Designing a nanobody against an Onchocercidae papain-family protein

Exposed strands that mix oily, aromatic and charged side chains pose a chemical problem: a binder must displace water from the surface without leaving polar groups unpartnered. Here those strands belong to a peptidase C1A papain C-terminal domain-containing protein from Onchocercidae. All structures and binding effects below come from prediction, not laboratory measurement.

Target: MPEGDEMQLQEALANIGPISVAVDARYLSLYDRGIFTRANCSSEELDHGVLVVGYGTEEVRGKNLDYWIVKNSWGKDWGENGYFRLARNKKNMCGIASAASYPIVPKEMIMSLMD

Starting nanobody: QVQLVESGGGLVQAGGSLRLSCAVSGRTFSINAVGWFRQAPGKEREFVATILARVPFTLYADSVKGRFTISRDTAKNMVFLQMNSLKIEDTALYYCAVVVRARYYTLRGTSEADYWGQGTQVTVSS

This is the structural model for those sequences.
């Protein structure tokens, strides 16, 4: 499920480091700053590779909004110095967790190693 | 544990520049983000800038954007805040802080910080 995929991506990022993913980038050309949220961004029609480098949470208008920190390849003049922040835990926004390139480690294996 | 020691504060005229340094020691491999905060007399401690430990992604408070630059020297375990075009309202005690929790967090709020330095005073005169 999209939420489960995003949690797995978050765990992979914490354990492995930056993760190569694909996104639907059709609406990103006009992105300037802030947390990108787009209801009609596709989780299935992925057309652009990017690098997920972090995540966080920010209070916006009294609500906590989770986000991914994503490095783009459109130069430092685009977005937030070449990065963008993408809504996280919002139904796999733009397919951020759909085509991640990283080893999948079963949850039970991770928990066993932590014992 | 992580220890933080700020330096580089002082008295400077408006329009001038200062460079603050934060020496980081201890379990530095566990650090996820480093940030600068400041506290003016009678005010709450407020966010100034942050940088992720593993990539050079940075965030700045709107009030300092374009004037301040956060950077790091990972080989020396140093984080810097270059402050240009200083204004009287930049007068404050400046703190370095870090996040070490296992979650991959940026550092924007005081509650997110795990360790703090003692602070270094910056005073901007007219």
């Amino acid at each position: 499920m999209p939420e489960g995929d995003e949690m797995q991506l978050q765990e992979a990022l914490a354990n492995i480091g930056p993760i190569s993913v694909a996104v639907d980038a059709r609406y990103l050309s006009l992105y300037d700053r802030g947390i990108f949220t787009r209801a009609n961004c596709s989780s299935e029609e992925l057309d652009h590779g990017v690098l997920v480098v972090g995540y966080g949470t920010e209070e916006v208008r009294g609500k906590n909004l989770d986000y991914w920190i994503v490095k783009n390849s459109w130069g430092k003049d685009w977005g937030e110095n070449g990065y963008f922040r993408l809504a996280r835990n919002k139904k796999n926004m733009c397919g951020i967790a759909s085509a991640a390139s990283y080893p999948i480690v079963p949850k039970e294996m991770i928990m066993s190693l932590m014992d | 544990q992580v220890q933080l020691v700020e330096s580089g504060g002082g008295l400077v005229q408006a329009g001038g520049s200062l460079r603050l340094s934060c020496a980081v020691s201890g379990r530095t491999f566990s650090i996820n983000a480093v940030g600068w905060f400041r506290q003016a007399p009678g005010k709450e401690r407020e966010f100034v800038a942050t940088i992720l430990a593993r990539v050079p992604f940075t965030l700045y408070a709107d009030s300092v954007k374009g004037r301040f630059t956060i950077s790091r020297d990972t080989a020396k375990n140093m984080v810097f805040l270059q402050m240009n075009s200083l204004k009287i309202e930049d007068t404050a005690l400046y703190y370095c802080a870090v996040v070490v929790r296992a979650r991959y967090y940026t550092l924007r709020g005081t509650s997110e910080a795990d360790y703090w330095g003692q602070g270094t005073q910056v005073t901007v005169s007219s």

Numbering runs sequentially along each chain, without an antibody scheme. Initially, the binder's CDR2 loop rests Val55 on target Val53, and Phe57 on target Ile69, Tyr83 and Arg85. In CDR3, Tyr105 lies against target Tyr55, and Arg108 forms a salt bridge with target Glu58. Each trial edits the binder and is compared with the baseline, the best design so far.

Q: Is Tyr104 to Leu, in CDR3, predicted to harm or help the complex?

A: Probably harm. Tyr104 only grazes target Tyr55, and the leucine variant has no reliable pose, so contacts cannot explain the result. The baseline stays.

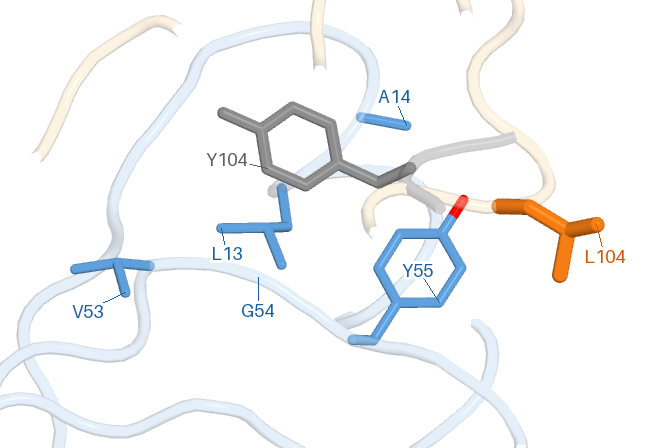
Tyr104 to Leu near target Val53 and Tyr55, with the old side chain gray, the new one orange and target residues blue. Dashes in these pictures mark polar contacts in a single prediction; the text goes by what most predictions agree on, which may be fewer bonds.

Q: Would Val55 to Phe in CDR2, with Thr106 to Ile in CDR3, likely compromise the binder's hold?

A: No, the predicted hold tightens greatly. Phe55 keeps target Val53 and reaches Pro18. Where threonine merely brushed the target, Ile106 packs against Tyr67 and Ile69 and makes a backbone-to-backbone hydrogen bond with target Tyr55. The pose shifts, bringing binder Leu52 onto target Ile69 and binder Leu59 onto target Arg85, while binder Arg103 hydrogen-bonds to the backbone of target Ala14. Burying more oily surface plausibly helps, though neither edit can be credited alone. Both enter the baseline.

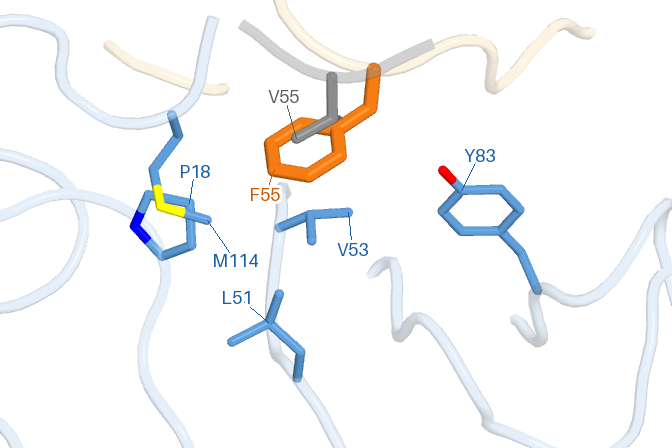
Val55 to Phe near target Pro18, Val53 and Tyr83.

Q: Would Pro56 to Ile in CDR2, with Tyr105 to Thr in CDR3, be a predicted gain or loss?

A: A loss. Ile56 makes a backbone hydrogen bond to target Tyr83, which proline hardly touched. Thr105 stays on target Tyr55 and hydrogen-bonds to it, but gives up tyrosine's contacts with target Gly56 and Thr57. Binder Ile106 also leaves target Tyr67, and binder Arg108 loses its salt bridge. These losses may outweigh the new bonds, and neither edit is kept.

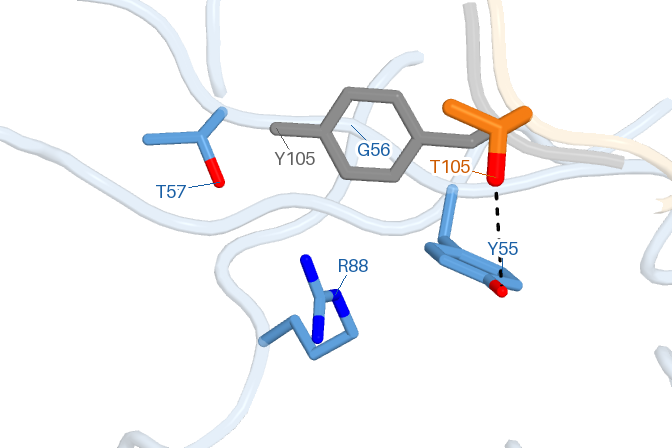
Tyr105 to Thr near target Tyr55, Gly56 and Thr57.

Q: Would dropping the CDR2 pair Phe55 to Trp and Leu59 to Asn mean missing a better binder?

A: No, predicted binding falls sharply, so both go. The baseline's packing on target Pro18, Val53 and Arg85 gives way to an uncertain pose. Tryptophan may be too bulky or asparagine too polar, but the trial cannot separate them.

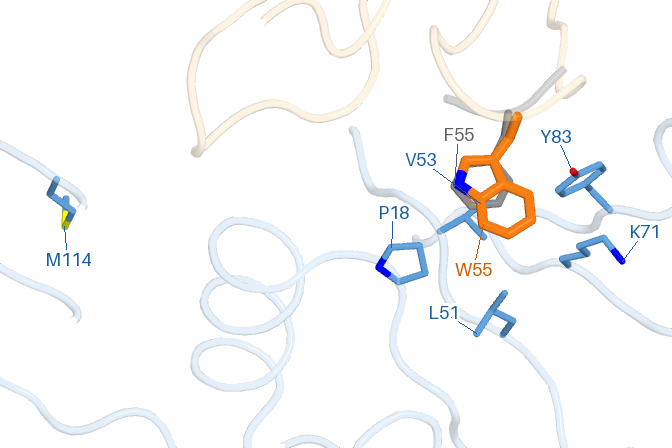
Phe55 to Trp near target Pro18, Val53 and Tyr83.

Q: Is Arg108 to His, in CDR3, harmful or helpful in the model?

A: Neither; it is roughly neutral. Histidine still lies against target Glu58 but loses the salt bridge. That pairing seems to add little, perhaps because water competes for the charges. The baseline keeps arginine.

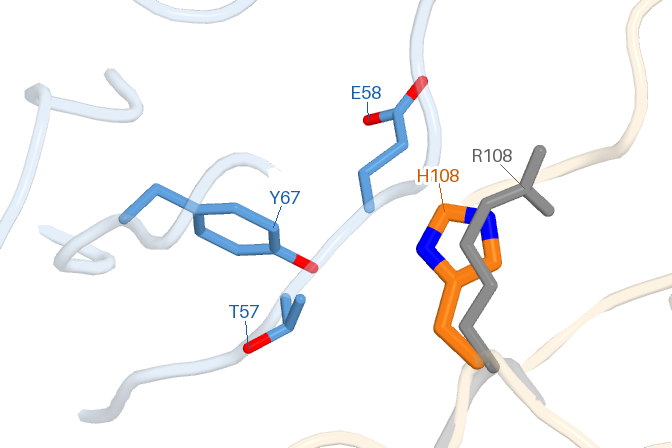
Arg108 to His near target Glu58.

Q: Is Phe57 to Ile, in CDR2, expected to compromise the hold?

A: Yes, severely. Phenylalanine spans target Ile69, Tyr83 and Arg85, while the isoleucine variant finds no dependable pose. A flat ring can lie against both aromatic and arginine side chains, which a smaller, branched group presumably cannot match. Phe57 stays.

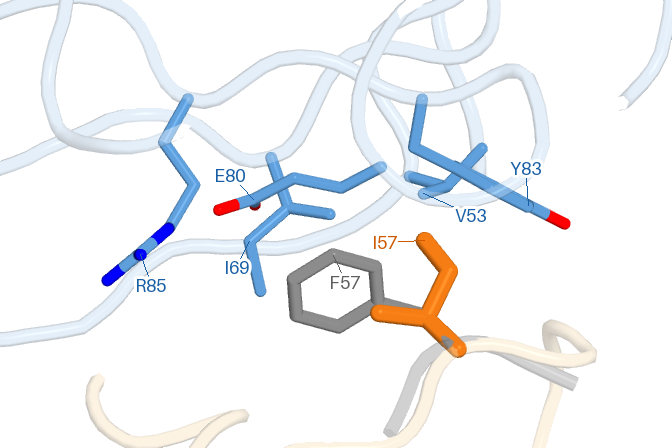
Phe57 to Ile, laid onto the earlier pose, near target Ile69, Tyr83 and Arg85.

Q: Would Leu52 to Ile, in CDR2, be a gain or a loss for predicted binding?

A: A large loss. Leucine packs against target Ile69, but with its isomer the model cannot place the binder confidently. The two are similarly oily, so shape likely matters: isoleucine branches closer to the backbone. Leu52 stays.

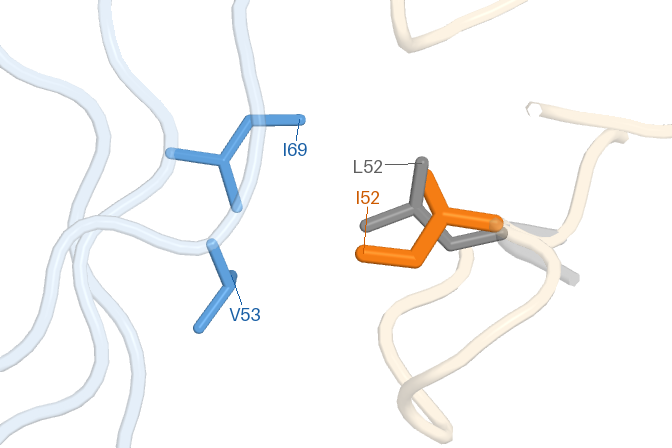
Leu52 to Ile near target Val53 and Ile69.

Q: Would passing over Arg54 to Asn in CDR2, with Tyr104 to His in CDR3, forfeit a better binder?

A: No, the pair is predicted to bind far worse. Arg54 only skims target Ser112, and asparagine makes no lasting contact. In this baseline, Tyr104 covers target Leu13, Gly17 and Pro18, and its backbone bonds to that of target Tyr55. Histidine keeps all but Pro18. The smaller ring may cover this patch poorly, though either edit could be responsible. Neither is kept.

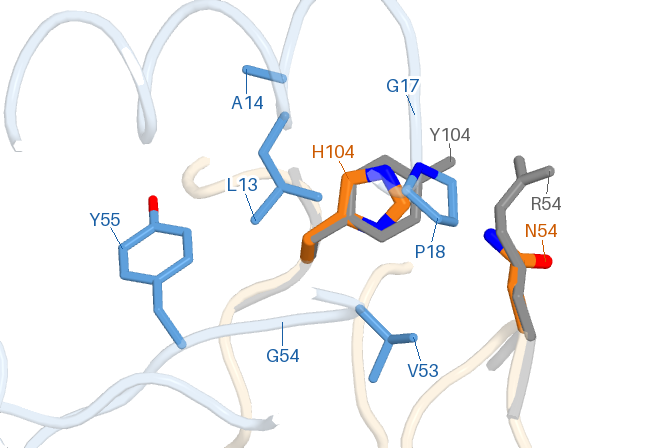
Tyr104 to His and Arg54 to Asn, with target Leu13, Gly17, Pro18 and Tyr55.

Q: Does Phe55 to Met, in CDR2, harm or help the modelled complex?

A: It harms it. Methionine keeps target Val53 but trades Pro18 for Tyr83. A flexible chain may replace a rigid ring poorly against proline, even when both are hydrophobic. The baseline stands.

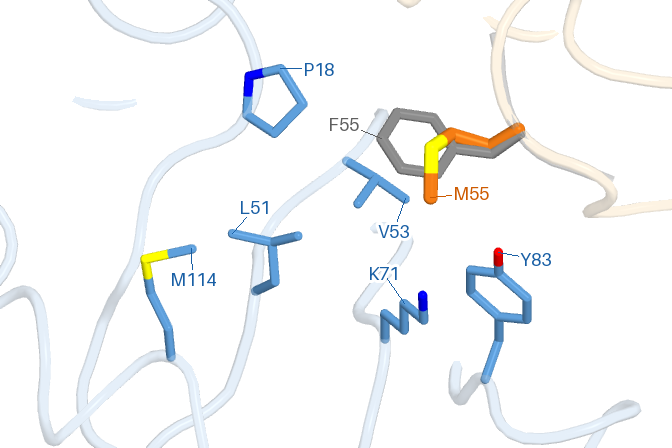
Phe55 to Met near target Pro18, Val53 and Tyr83.

Q: Would Leu52 to Trp, in CDR2, likely compromise the hold?

A: Yes, the predicted hold is far weaker. Leucine's contact with target Ile69 gives way to an unsettled pose. Together with the isoleucine result, this suggests a snug space that tolerates neither altered branching nor extra bulk. Leucine remains.

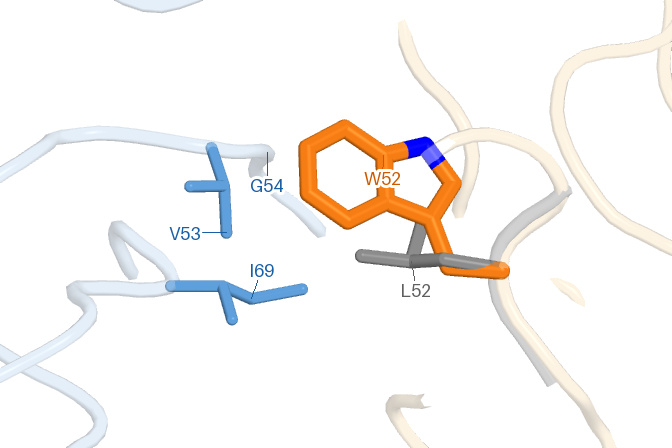
Leu52 to Trp, laid onto the earlier pose, near target Val53 and Ile69.

Q: Are Leu52 to Ile and Phe55 to Ile, both in CDR2, together a predicted gain or loss?

A: A large loss. The original residues cover target Ile69, Pro18 and Val53, whereas the variant has no trustworthy pose. Ile52 alone already fares very badly, so little can be learned about Ile55. Both are discarded.

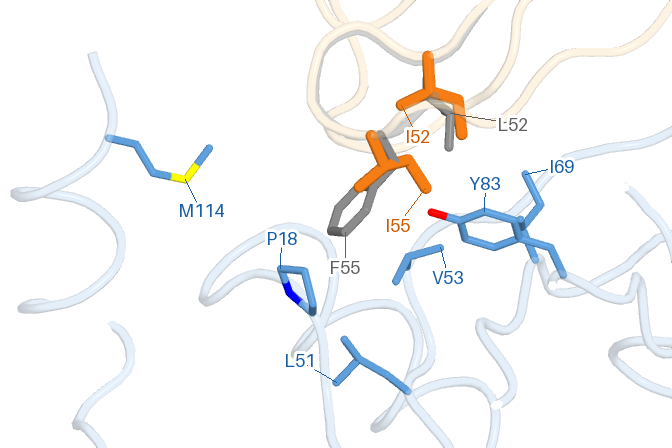
Phe55 to Ile and Leu52 to Ile near target Pro18, Val53 and Ile69.

Q: Would leaving out Gly109 to Gln, in CDR3, mean missing a better binder?

A: Yes, predicted binding improves. Glycine has no stable target contact, while glutamine lies against target Glu58 and Glu59 and hydrogen-bonds to the Glu59 backbone. A long, neutral, polar side chain seems suited to this acidic edge. Gln109 joins the baseline.

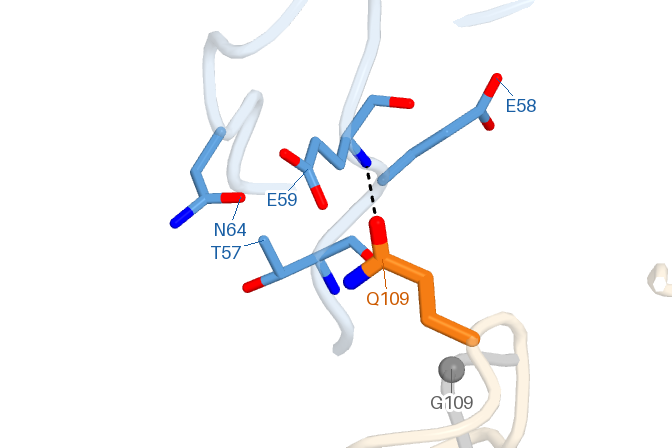
Gly109 to Gln near target Glu58 and Glu59.

Q: Is Tyr105 to Arg, in CDR3, computed to be harmful or helpful?

A: Helpful. Arginine retains packing on target Tyr55 and a hydrogen bond to Thr57, but loses target Gly56 and the bond to the Thr57 backbone. It also approaches the like-charged target Arg88, and binder Gln109 stops packing on the glutamates. These contacts do not explain the improvement. Arg105 is carried forward.

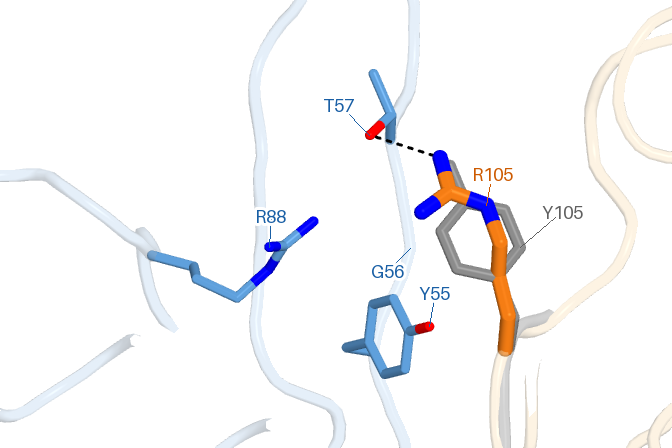
Tyr105 to Arg near target Tyr55, Thr57 and Arg88.

Q: Would Tyr104 to Asp, in CDR3, likely loosen the hold?

A: Yes, greatly, by prediction. Aspartate keeps target Leu13 and the backbone bond with target Tyr55, but loses Gly17 and Pro18. A short, charged group probably serves this nonpolar patch poorly, consistent with the leucine and histidine variants also lacking tyrosine's broad ring. Tyr104 stays.

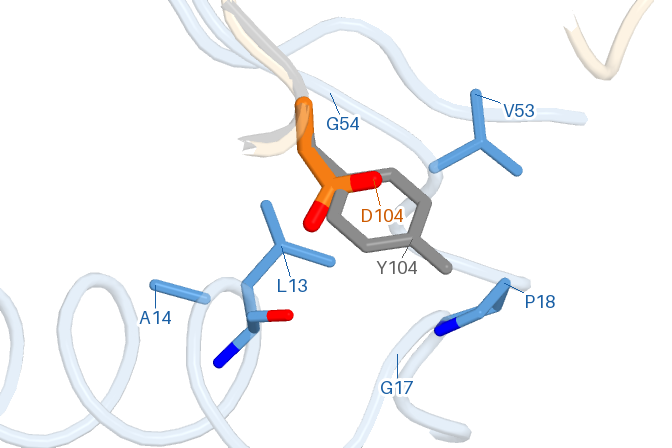
Tyr104 to Asp near target Leu13, Gly17 and Pro18.

Q: Would Phe55 to Asp, in CDR2, be a gain or a loss in the model?

A: A large loss. Phenylalanine here touches target Pro18, Val53 and Tyr83. Aspartate adds a hydrogen bond to Tyr83 but loses Pro18, and binder Leu52 leaves target Ile69. The bond probably cannot repay the cost of placing a charge among oily groups. The baseline is unchanged.

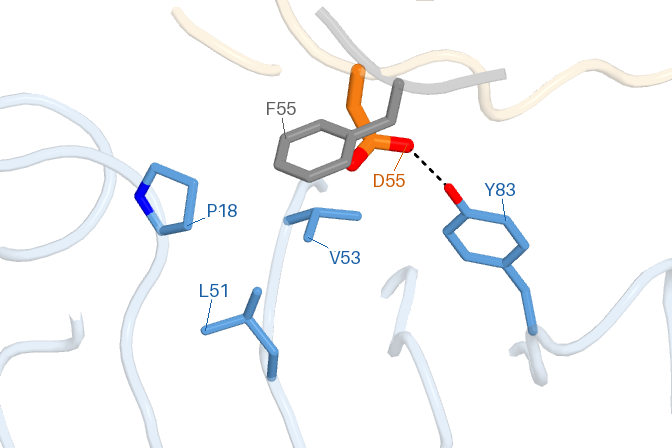
Phe55 to Asp near target Pro18, Val53 and Tyr83.

The best design carries Val55 to Phe, Thr106 to Ile, Gly109 to Gln and Tyr105 to Arg. It has a confidently modelled interface and is predicted to bind far better than the start.

Final nanobody: QVQLVESGGGLVQAGGSLRLSCAVSGRTFSINAVGWFRQAPGKEREFVATILARFPFTLYADSVKGRFTISRDTAKNMVFLQMNSLKIEDTALYYCAVVVRARYRILRQTSEADYWGQGTQVTVSS

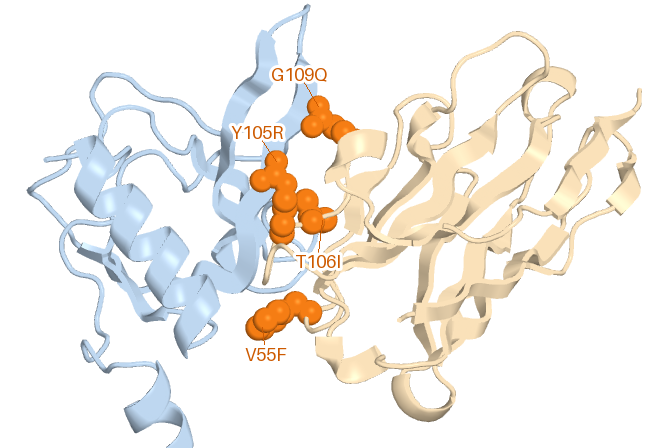
The final complex, with the target pale blue, the binder pale orange and side chains that differ from the start as orange spheres.

For this target, the predictions favor a closely fitted hydrophobic core. That means binder Phe55 over target Pro18 and Val53, Phe57 across target Ile69, Tyr83 and Arg85, Leu52 on target Ile69, and Tyr104 over target Leu13, Gly17 and Pro18. Binder Ile106, though never tested alone, adds packing and joins Tyr104 in backbone bonding to target Tyr55.

At the polar edge, the predictions favor arginine at binder position 105 and glutamine at 109, while the salt bridge from 108 appears dispensable. They disfavor aspartate at 55 or 104, loss of the rings at 55, 57 or 104, and altered branching or added bulk at 52.